Client: The target is an autophagy-related protein from Pentapetalae: MQVIVEKAERSDIPDIDKKKYLVPADLTVGQFVYVVRKRIKLSAEKAIFVFVKNTLPPTAALMSAIYEENKDEDGFLYMTYSGENTFGSPSLQA

The starting antibody Fv is: VH: EVQLVESGGGLVQPGGSLRLSCAASGFTIDDYEMHWVRQAPGKGLEWVASIIISLGLIYYADSVKGRFTISADTSKNTAYLQMNSLRAEDTAVYYCARLLGSGGSTGLDYWGQGTLVTVSS VL: DIQMTQSPSSLSASVGDRVTITCRASQSVNNFLAWYQQKPGKAPKLLIYSATSLQSGVPSRFSGSRSGTDFTLTISSLQPEDFATYYCQQRSSGVLTFGQGTKVEIK

In silico complex, binder last:
Amino acid sequence: MQVIVEKAERSDIPDIDKKKYLVPADLTVGQFVYVVRKRIKLSAEKAIFVFVKNTLPPTAALMSAIYEENKDEDGFLYMTYSGENTFGSPSLQA
Amino acid sequence: EVQLVESGGGLVQPGGSLRLSCAASGFTIDDYEMHWVRQAPGKGLEWVASIIISLGLIYYADSVKGRFTISADTSKNTAYLQMNSLRAEDTAVYYCARLLGSGGSTGLDYWGQGTLVTVSS
Amino acid sequence: DIQMTQSPSSLSASVGDRVTITCRASQSVNNFLAWYQQKPGKAPKLLIYSATSLQSGVPSRFSGSRSGTDFTLTISSLQPEDFATYYCQQRSSGVLTFGQGTKVEIK
């Protein structure tokens, strides 16, 4: 399944060098957040939050479940990353 | 047509090293999950290592951690298994295999023919 | 660690018999399970993926099913070419675990 990851507006977290990913069905949200963390070379003490439609998905959820529920009509799942949990929704990301 | 061709097997003494190659054709390894699976003579299948090149994720079986290194050269469309500190129990046919890269698949749909590694004094 | 318990270790059957092989996972693996056939001197061949999906080119006498953590490969009418060893395999986050295999011998 194909996922596009973009930086949230006005976040001071580093830019990502690769935005488009082919993600295995059994990868968890938490494992994918780790991939994003590595791509932006974020230091271990800094937080990252990855959103789908302005909501933090649970880290134990499967990316395939998030994809099927939230994919766009173009066949991509769009995700946004930020250094802040500022999209105004209660977070389920542990 | 999808093909995987392993090479680099042979006879080596305990404590020695070998590097296995898995040359892929008919697809781009960047888009797939690549695996090494081994089979000792007369025994079952044992998973060894995997790499998800596009995500930069690498996994090893406990039996090979610290001794084996999986890698890939996307410009050569080739995956590698560097095997160090080889032991007699590493004697096996080593297969490389591809996991289908589109979501939902869990199977290794293409396998190479295998390359024999014999670790013996 | 996920363990896959495959049974039986071997069986003998006649052509035309219905053959059933089972794998049990020590915890939930969702539908991330595959079945393989391997003949002597050859690489394994994928039969079933995602627990129940038949791989292209595999005869329809092969089927897979799931009940919770119990998985079953069924051969509805055993043929002479089905004499082989069968393996189940689970996948979790890039890590695979194979069952120990089931050797099917034809009487």
């Amino acid at each position: 399944m194909q996922v596009i990851v973009e930086k949230a507006e006005r976040s001071d977290i580093p830019d990502i060098d690769k935005k488009k990913y082919l993600v295995p069905a059994d990868l968890t949200v938490g494992q994918f957040v780790y991939v994003v963390r590595k791509r932006i070379k974020l230091s271990a003490e800094k937080a990252i939050f990855v959103f789908v439609k302005n909501t933090l998905p649970p880290t134990a959820a499967l990316m395939s479940a998030i994809y099927e529920e939230n994919k766009d009509e173009d066949g991509f799942l769009y995700m946004t990353y930020s250094g802040e949990n500022t999209f105004g929704s209660p977070s389920l990301q542990a | 047509e999808v093909q995987l061709v392993e090479s680099g097997g042979g006879l080596v003494q305990p404590g020695g090293s070998l590097r296995l190659s898995c040359a892929a054709s008919g697809f781009t390894i960047d888009d797939y999950e690549m695996h090494w699976v081994r089979q000792a003579p007369g025994k079952g299948l044992e998973w060894v290592a995997s790499i998800i090149i596009s995500l930069g994720l690498i996994y090893y079986a406990d039996s090979v951690k610290g001794r084996f290194t999986i890698s890939a050269d996307t410009s050569k469309n080739t995956a590698y298994l560097q095997m160090n500190s080889l032991r007699a129990e590493d004697t096996a046919v080593y297969y490389c295999a591809r996991l289908l890269g589109s979501g939902g698949s869990t199977g290794l749909d293409y396998w190479g023919q295998g390359t024999l590694v014999t670790v013996s004094s | 660690d996920i363990q896959m318990t495959q049974s039986p270790s071997s069986l003998s059957a006649s052509v035309g018999d219905r053959v059933t092989i089972t794998c049990r996972a020590s915890q939930s693996v969702n539908n991330f399970l595959a079945w393989y056939q391997q003949k002597p001197g050859k690489a394994p061949k994928l039969l079933i993926y995602s627990a129940t999906s038949l791989q292209s080119g595999v005869p329809s006498r092969f089927s897979g099913s799931r009940s919770g953590t119990d998985f079953t490969l069924t051969i509805s009418s055993l043929q002479p070419e089905d004499f082989a060893t069968y393996y189940c395999q689970q996948r979790s986050s890039g890590v695979l675990t194979f069952g120990q295999g089931t050797k099917v011998e034809i009487k």

Consultant: Every structure and binding outcome here comes from prediction, not measurement.

Client: Numbering each chain sequentially, what does heavy L55H do?

Consultant: Predicted binding is weaker. Heavy L55, in CDR-H2, nestles among the target's Y21, P24, F32 and V35. This hydrophobic patch probably suits leucine better than a polar ring, though the histidine candidate cannot be placed reliably. Leucine stays.

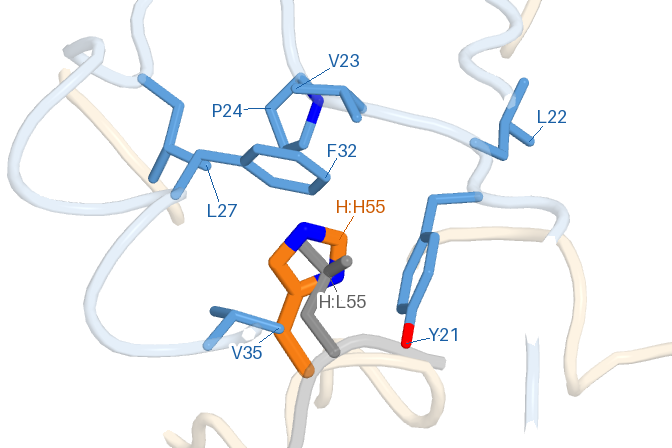
Heavy L55H near target Y21, P24, F32 and V35, with the old side chain gray, the new one orange and target residues blue. These views use one predicted model apiece and draw its polar contacts as dashes; the description keeps to bonds found in a majority of the models.

Client: What about heavy L55Q?

Consultant: It is computed to be unfavorable and is dropped. The pose is again uncertain, but glutamine's amide seeks hydrogen bonds, which the largely nonpolar surface around the leucine presumably cannot supply.

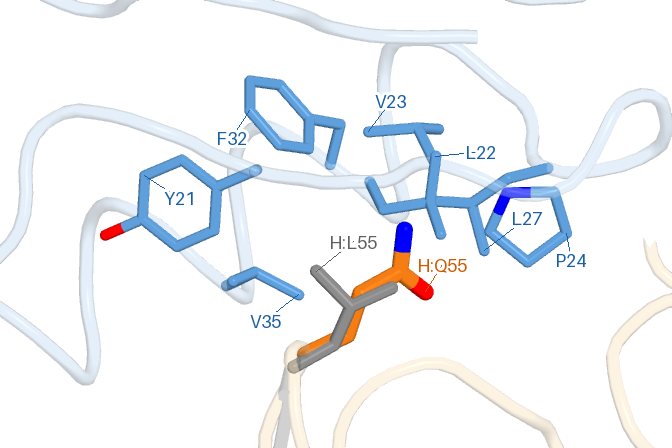
Heavy L55Q, laid onto the earlier design's pose, near target Y21, P24, F32 and V35.

Client: And light R91M?

Consultant: This replacement is predicted to be harmful. Light R91, in CDR-L3, forms a salt bridge with target D26. Methionine is long but uncharged, so losing that bridge is a plausible cause, although its own contacts are unresolved. Arginine remains.

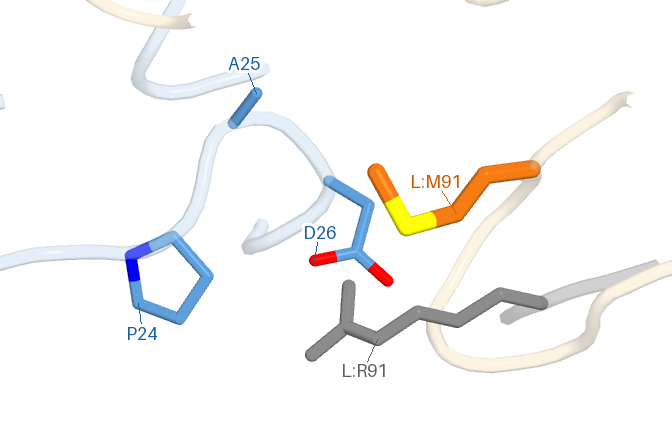
Light R91M beside target P24, A25 and D26.

Client: How does light N30Y fare?

Consultant: It is predicted to be helpful. In CDR-L1, asparagine only grazes target L62, whereas tyrosine rests against it, probably covering more of that hydrophobic side chain with its ring. This candidate becomes the working design.

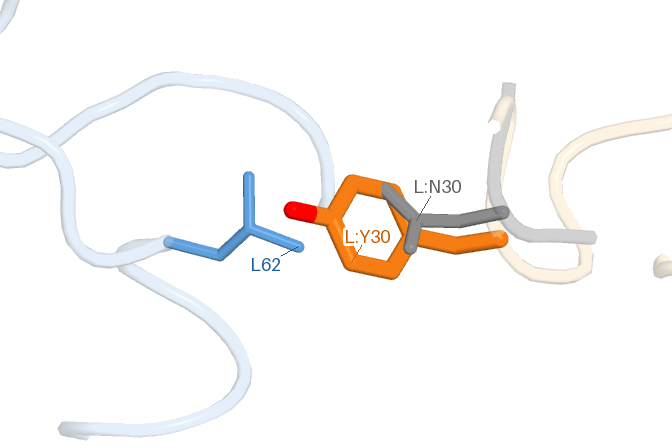
Light N30Y beside target L62.

Client: What happens with heavy S54R?

Consultant: Predicted binding is about the same, so serine stays. This CDR-H2 serine skims target K18, Y21 and L22. Arginine lies against K18 and Y21 and makes a backbone hydrogen bond to target R39, but its positive charge near K18 may offset those gains. Nearby, heavy I52 gains contact with target P24, while heavy L57 leaves target Y34.

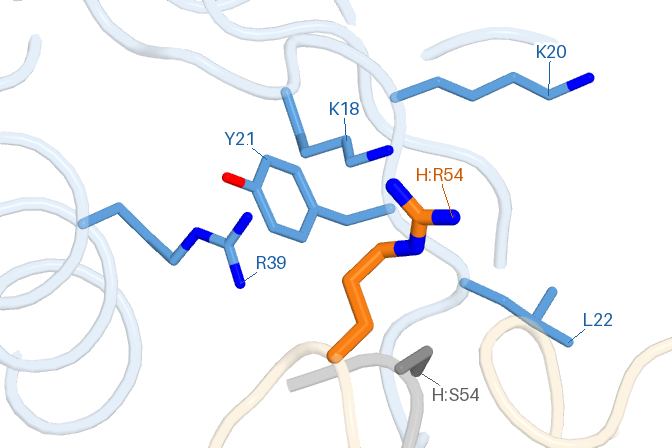
Heavy S54R among target K18, K20, Y21, L22 and R39.

Client: What does light L96W change?

Consultant: It is predicted to be harmless, with no real gain, and is not kept. Neither residue at this CDR-L3 position steadily reaches the target, so the larger ring seems to add no useful surface. Again, heavy I52 meets target P24 and heavy L57 loses target Y34.

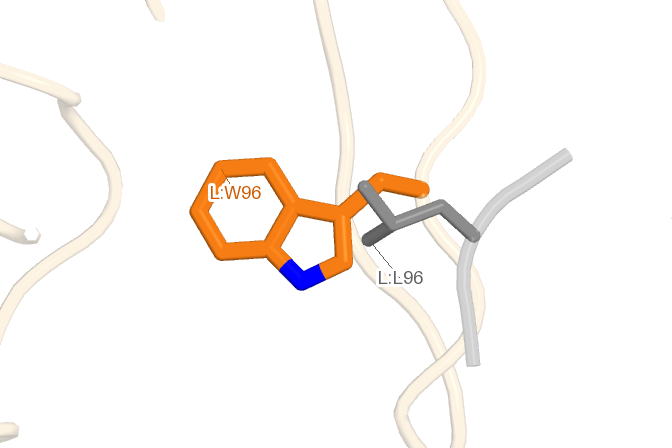
Light L96W, with no target residue close enough to draw.

Client: How about heavy L57Y/light R91L?

Consultant: The pair is predicted to be very damaging and is discarded. In the working design, heavy L57 in CDR-H2 touches target Y34 and V35, while light R91 pairs with target D26. Leucine cannot make that salt bridge, and tyrosine might crowd the target's helix. With two replacements and no trustworthy pose, the blame cannot be divided.

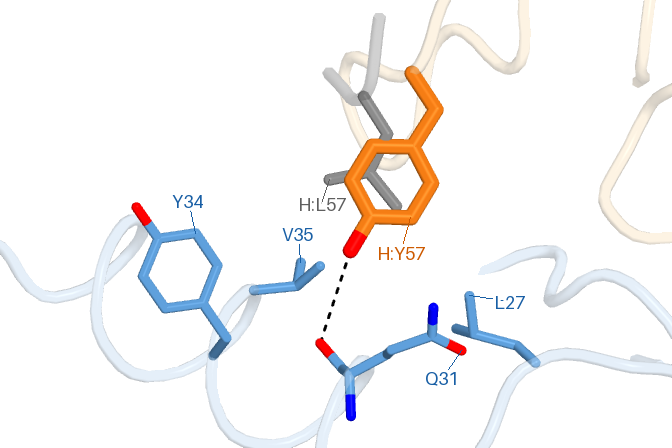
Heavy L57Y near target L27, Q31, Y34 and V35.

Client: And heavy L99V?

Consultant: It is computed to be favorable and joins the working design. Neither leucine nor the smaller valine at this CDR-H3 position holds a steady target contact. Heavy I52 gains target P24 and heavy L57 loses target Y34, but that exchange also appears in neutral candidates, so the contacts do not explain the improvement.

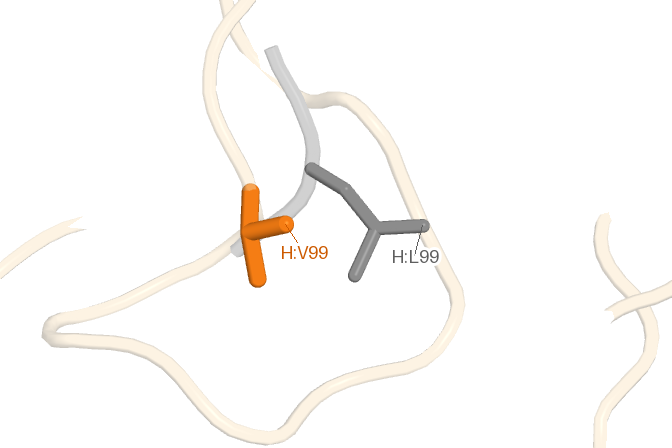
Heavy L99V, with no target residue near enough to show.

Client: What comes of heavy S54R/G56Y?

Consultant: Predicted binding is much stronger, and both replacements carry forward. The old serine and glycine only brush the target. Heavy R54 now leans on target K18 and Y21, despite K18's like charge, hydrogen bonds to the backbone of target K20, and makes a backbone hydrogen bond to target R39.

Heavy Y56 lies against K38 and R39 on the target's helix and hydrogen bonds to R39. Their long side chains offer a natural resting surface for an aromatic ring. Since heavy S54R alone is neutral in an earlier design, tyrosine probably matters greatly, though the two may cooperate.

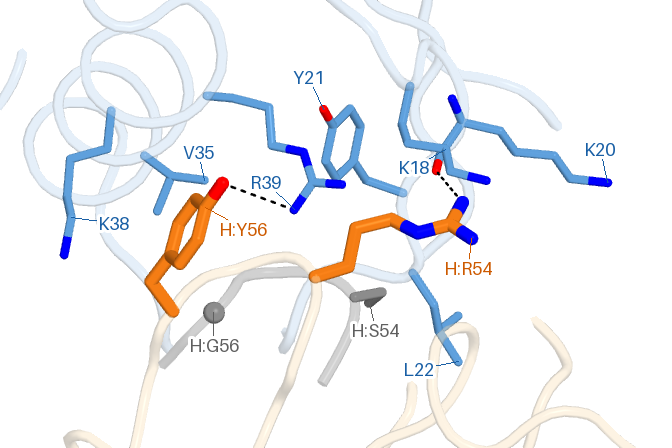
Heavy S54R/G56Y with target K18, K20, Y21, K38 and R39.

Client: What about heavy S105N/light R91K?

Consultant: This candidate is computed to be strongly unfavorable and is set aside. Heavy S105, in CDR-H3, hydrogen bonds to the backbone of target M1, while asparagine finds no lasting contact. Light K91 keeps the salt bridge to target D26 but loses arginine's contact with target P24.

The pose also shifts. Heavy Y32, I52 and R54 lose their packing against target L22, P24 and K18, respectively. Heavy L57 gains target Y34 and V35, but heavy E33 approaches the like-charged target D26. Either replacement could be responsible, and preserving the bridge is not enough here.

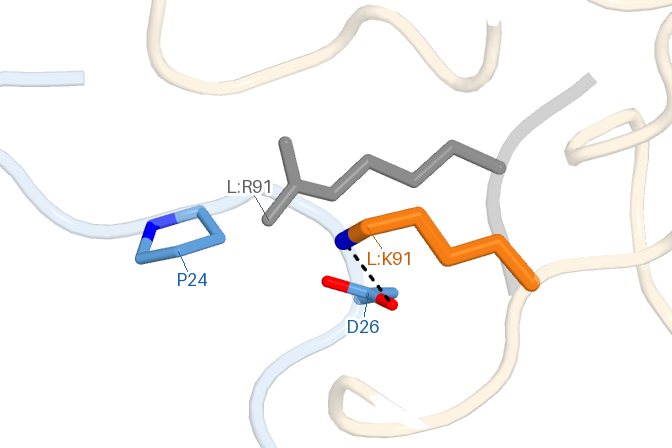
Light R91K beside target P24 and D26.

Client: How does heavy Y56S do?

Consultant: Predicted binding is far weaker, so tyrosine stays. Serine loses both the packing against target K38 and R39 and the hydrogen bond to R39. This isolates the tyrosine's importance: a hydroxyl on a short side chain apparently cannot substitute for the ring's reach and surface.

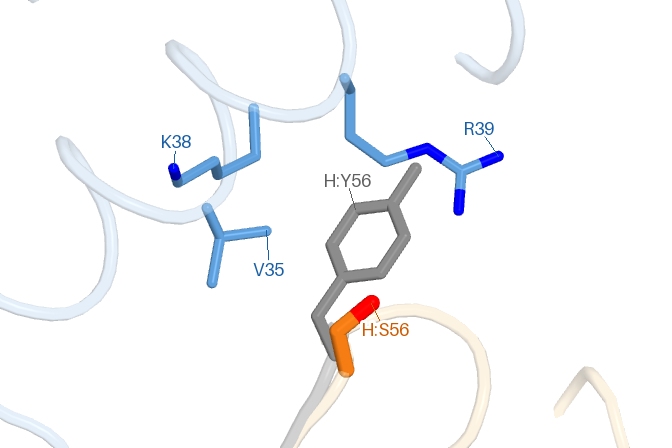
Heavy Y56S near target V35, K38 and R39.

Client: And heavy S105F?

Consultant: It is predicted to be harmful and is not adopted. Phenylalanine settles against target M1 and A25 but gives up serine's hydrogen bond to the M1 backbone. A small polar group seems to suit this spot better than hydrophobic bulk.

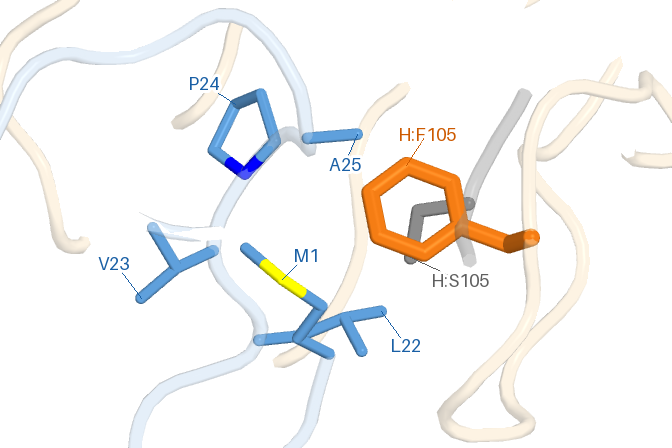
Heavy S105F near target M1, P24 and A25.

Client: What does heavy G101D/light Y30N do?

Consultant: The combination is predicted to be advantageous and becomes the working design. Heavy G101, in CDR-H3, hardly reaches target Q2 and L22, whereas aspartate sits against L22 without forming a salt bridge. Light position 30 returns to asparagine and its faint contact with target L62. The new L22 contact may outweigh that loss, but neither replacement is tested alone in this background.

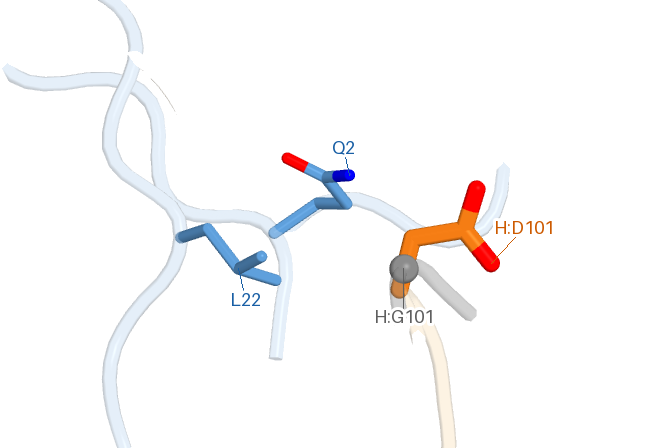
Heavy G101D beside target Q2 and L22.

Client: How about heavy R54D/L100A?

Consultant: It is computed to be unfavorable, leaving the working design unchanged. Heavy D54 keeps contact with target K18 and Y21 and forms salt bridges with target K18 and R39, but loses the hydrogen bond to the target's K20 backbone. In CDR-H3, heavy position 100 only skims target L22 either way.

Heavy D31 also gains a salt bridge to target K18, and heavy E33 meets target P24. Better charge matching therefore guarantees nothing. The cost may lie in the lost hydrogen bond or in alanine's effect on its loop.

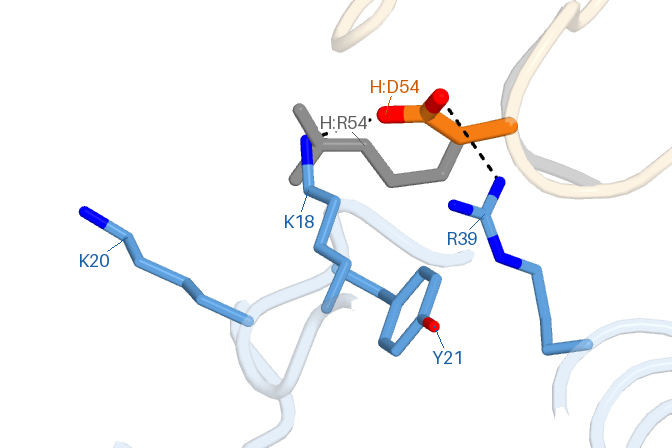
Heavy R54D among target K18, K20, Y21 and R39.

Client: And heavy R54D/Y56G?

Consultant: Predicted binding is much weaker, and neither replacement is kept. Aspartate trades arginine's packing and hydrogen bonds for a salt bridge with target K18, while glycine merely grazes target K38. Heavy L57 gains target V35, but heavy Y32 loses target L22 and light F32 loses target S64. Given the heavy Y56S result, removing the ring probably accounts for much of the drop.

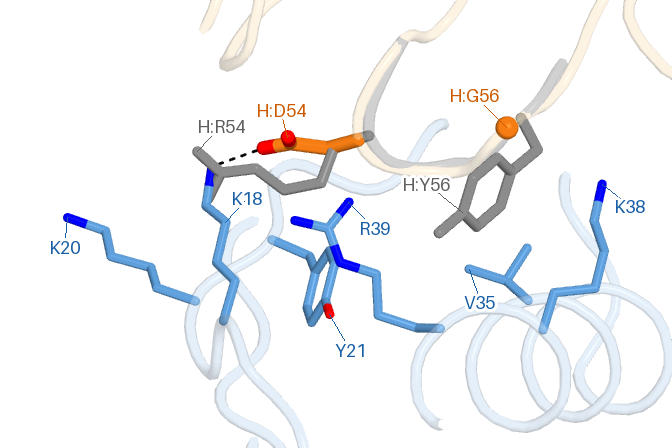
Heavy R54D/Y56G with target K18, Y21, K38 and R39.

Client: What happens with heavy L55R/light G94R?

Consultant: It is predicted to be severely damaging and is rejected. Heavy L55 sits against target Y21, P24 and V35, and light G94, in CDR-L3, makes a backbone hydrogen bond to target D26. The arginines could put charge into the hydrophobic patch and distort the light-chain loop, but no dependable pose shows which matters.

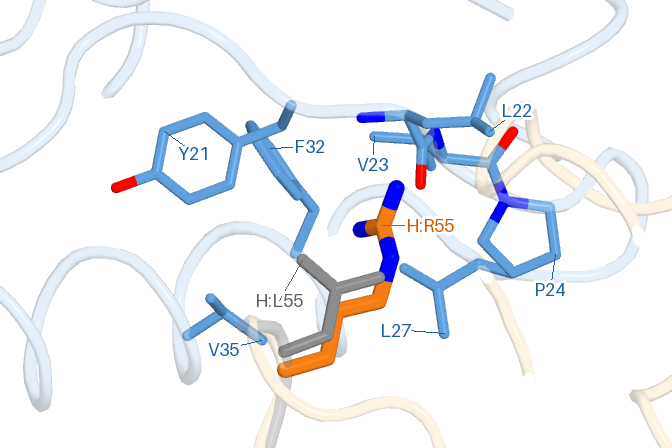
Heavy L55R, laid onto the earlier design's pose, near target Y21, P24, F32 and V35.

Client: Which design is best overall?

Consultant: The one carrying heavy S54R/G56Y/L99V/G101D with the original light chain. Its modelled interface is confident, and its predicted binding is far stronger than at the start: VH: EVQLVESGGGLVQPGGSLRLSCAASGFTIDDYEMHWVRQAPGKGLEWVASIIIRLYLIYYADSVKGRFTISADTSKNTAYLQMNSLRAEDTAVYYCARVLDSGGSTGLDYWGQGTLVTVSS VL: DIQMTQSPSSLSASVGDRVTITCRASQSVNNFLAWYQQKPGKAPKLLIYSATSLQSGVPSRFSGSRSGTDFTLTISSLQPEDFATYYCQQRSSGVLTFGQGTKVEIK

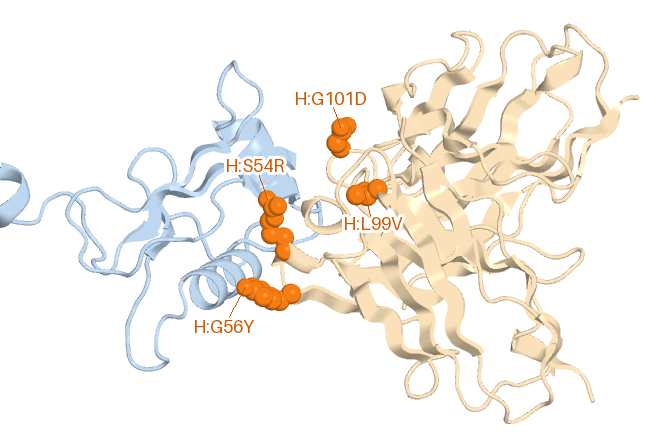
The final complex, with the target pale blue, the binder pale orange and side chains that differ from the start as orange spheres.

Client: What does this target want from a binder?

Consultant: The predictions favor a CDR-H2 with hydrophobic leucine at heavy 55, against target Y21, P24 and V35, and tyrosine at heavy 56, packing along target K38 and R39 with a hydrogen bond. Arginine at heavy 54 fits alongside them, though its separate benefit is unproven. On the light chain, they favor R91 pairing with target D26, supported by backbone hydrogen bonds from light S93 and G94 and by light F32's ring.

In CDR-H3, they favor small, polar serine at heavy 105, valine at heavy 99 for unclear reasons, and possibly aspartate at heavy 101 against target L22. They argue against polar residues at heavy 55, small ones at heavy 56, a bulky ring at heavy 105, removing the charge at light 91, and choosing replacements by charge matching alone.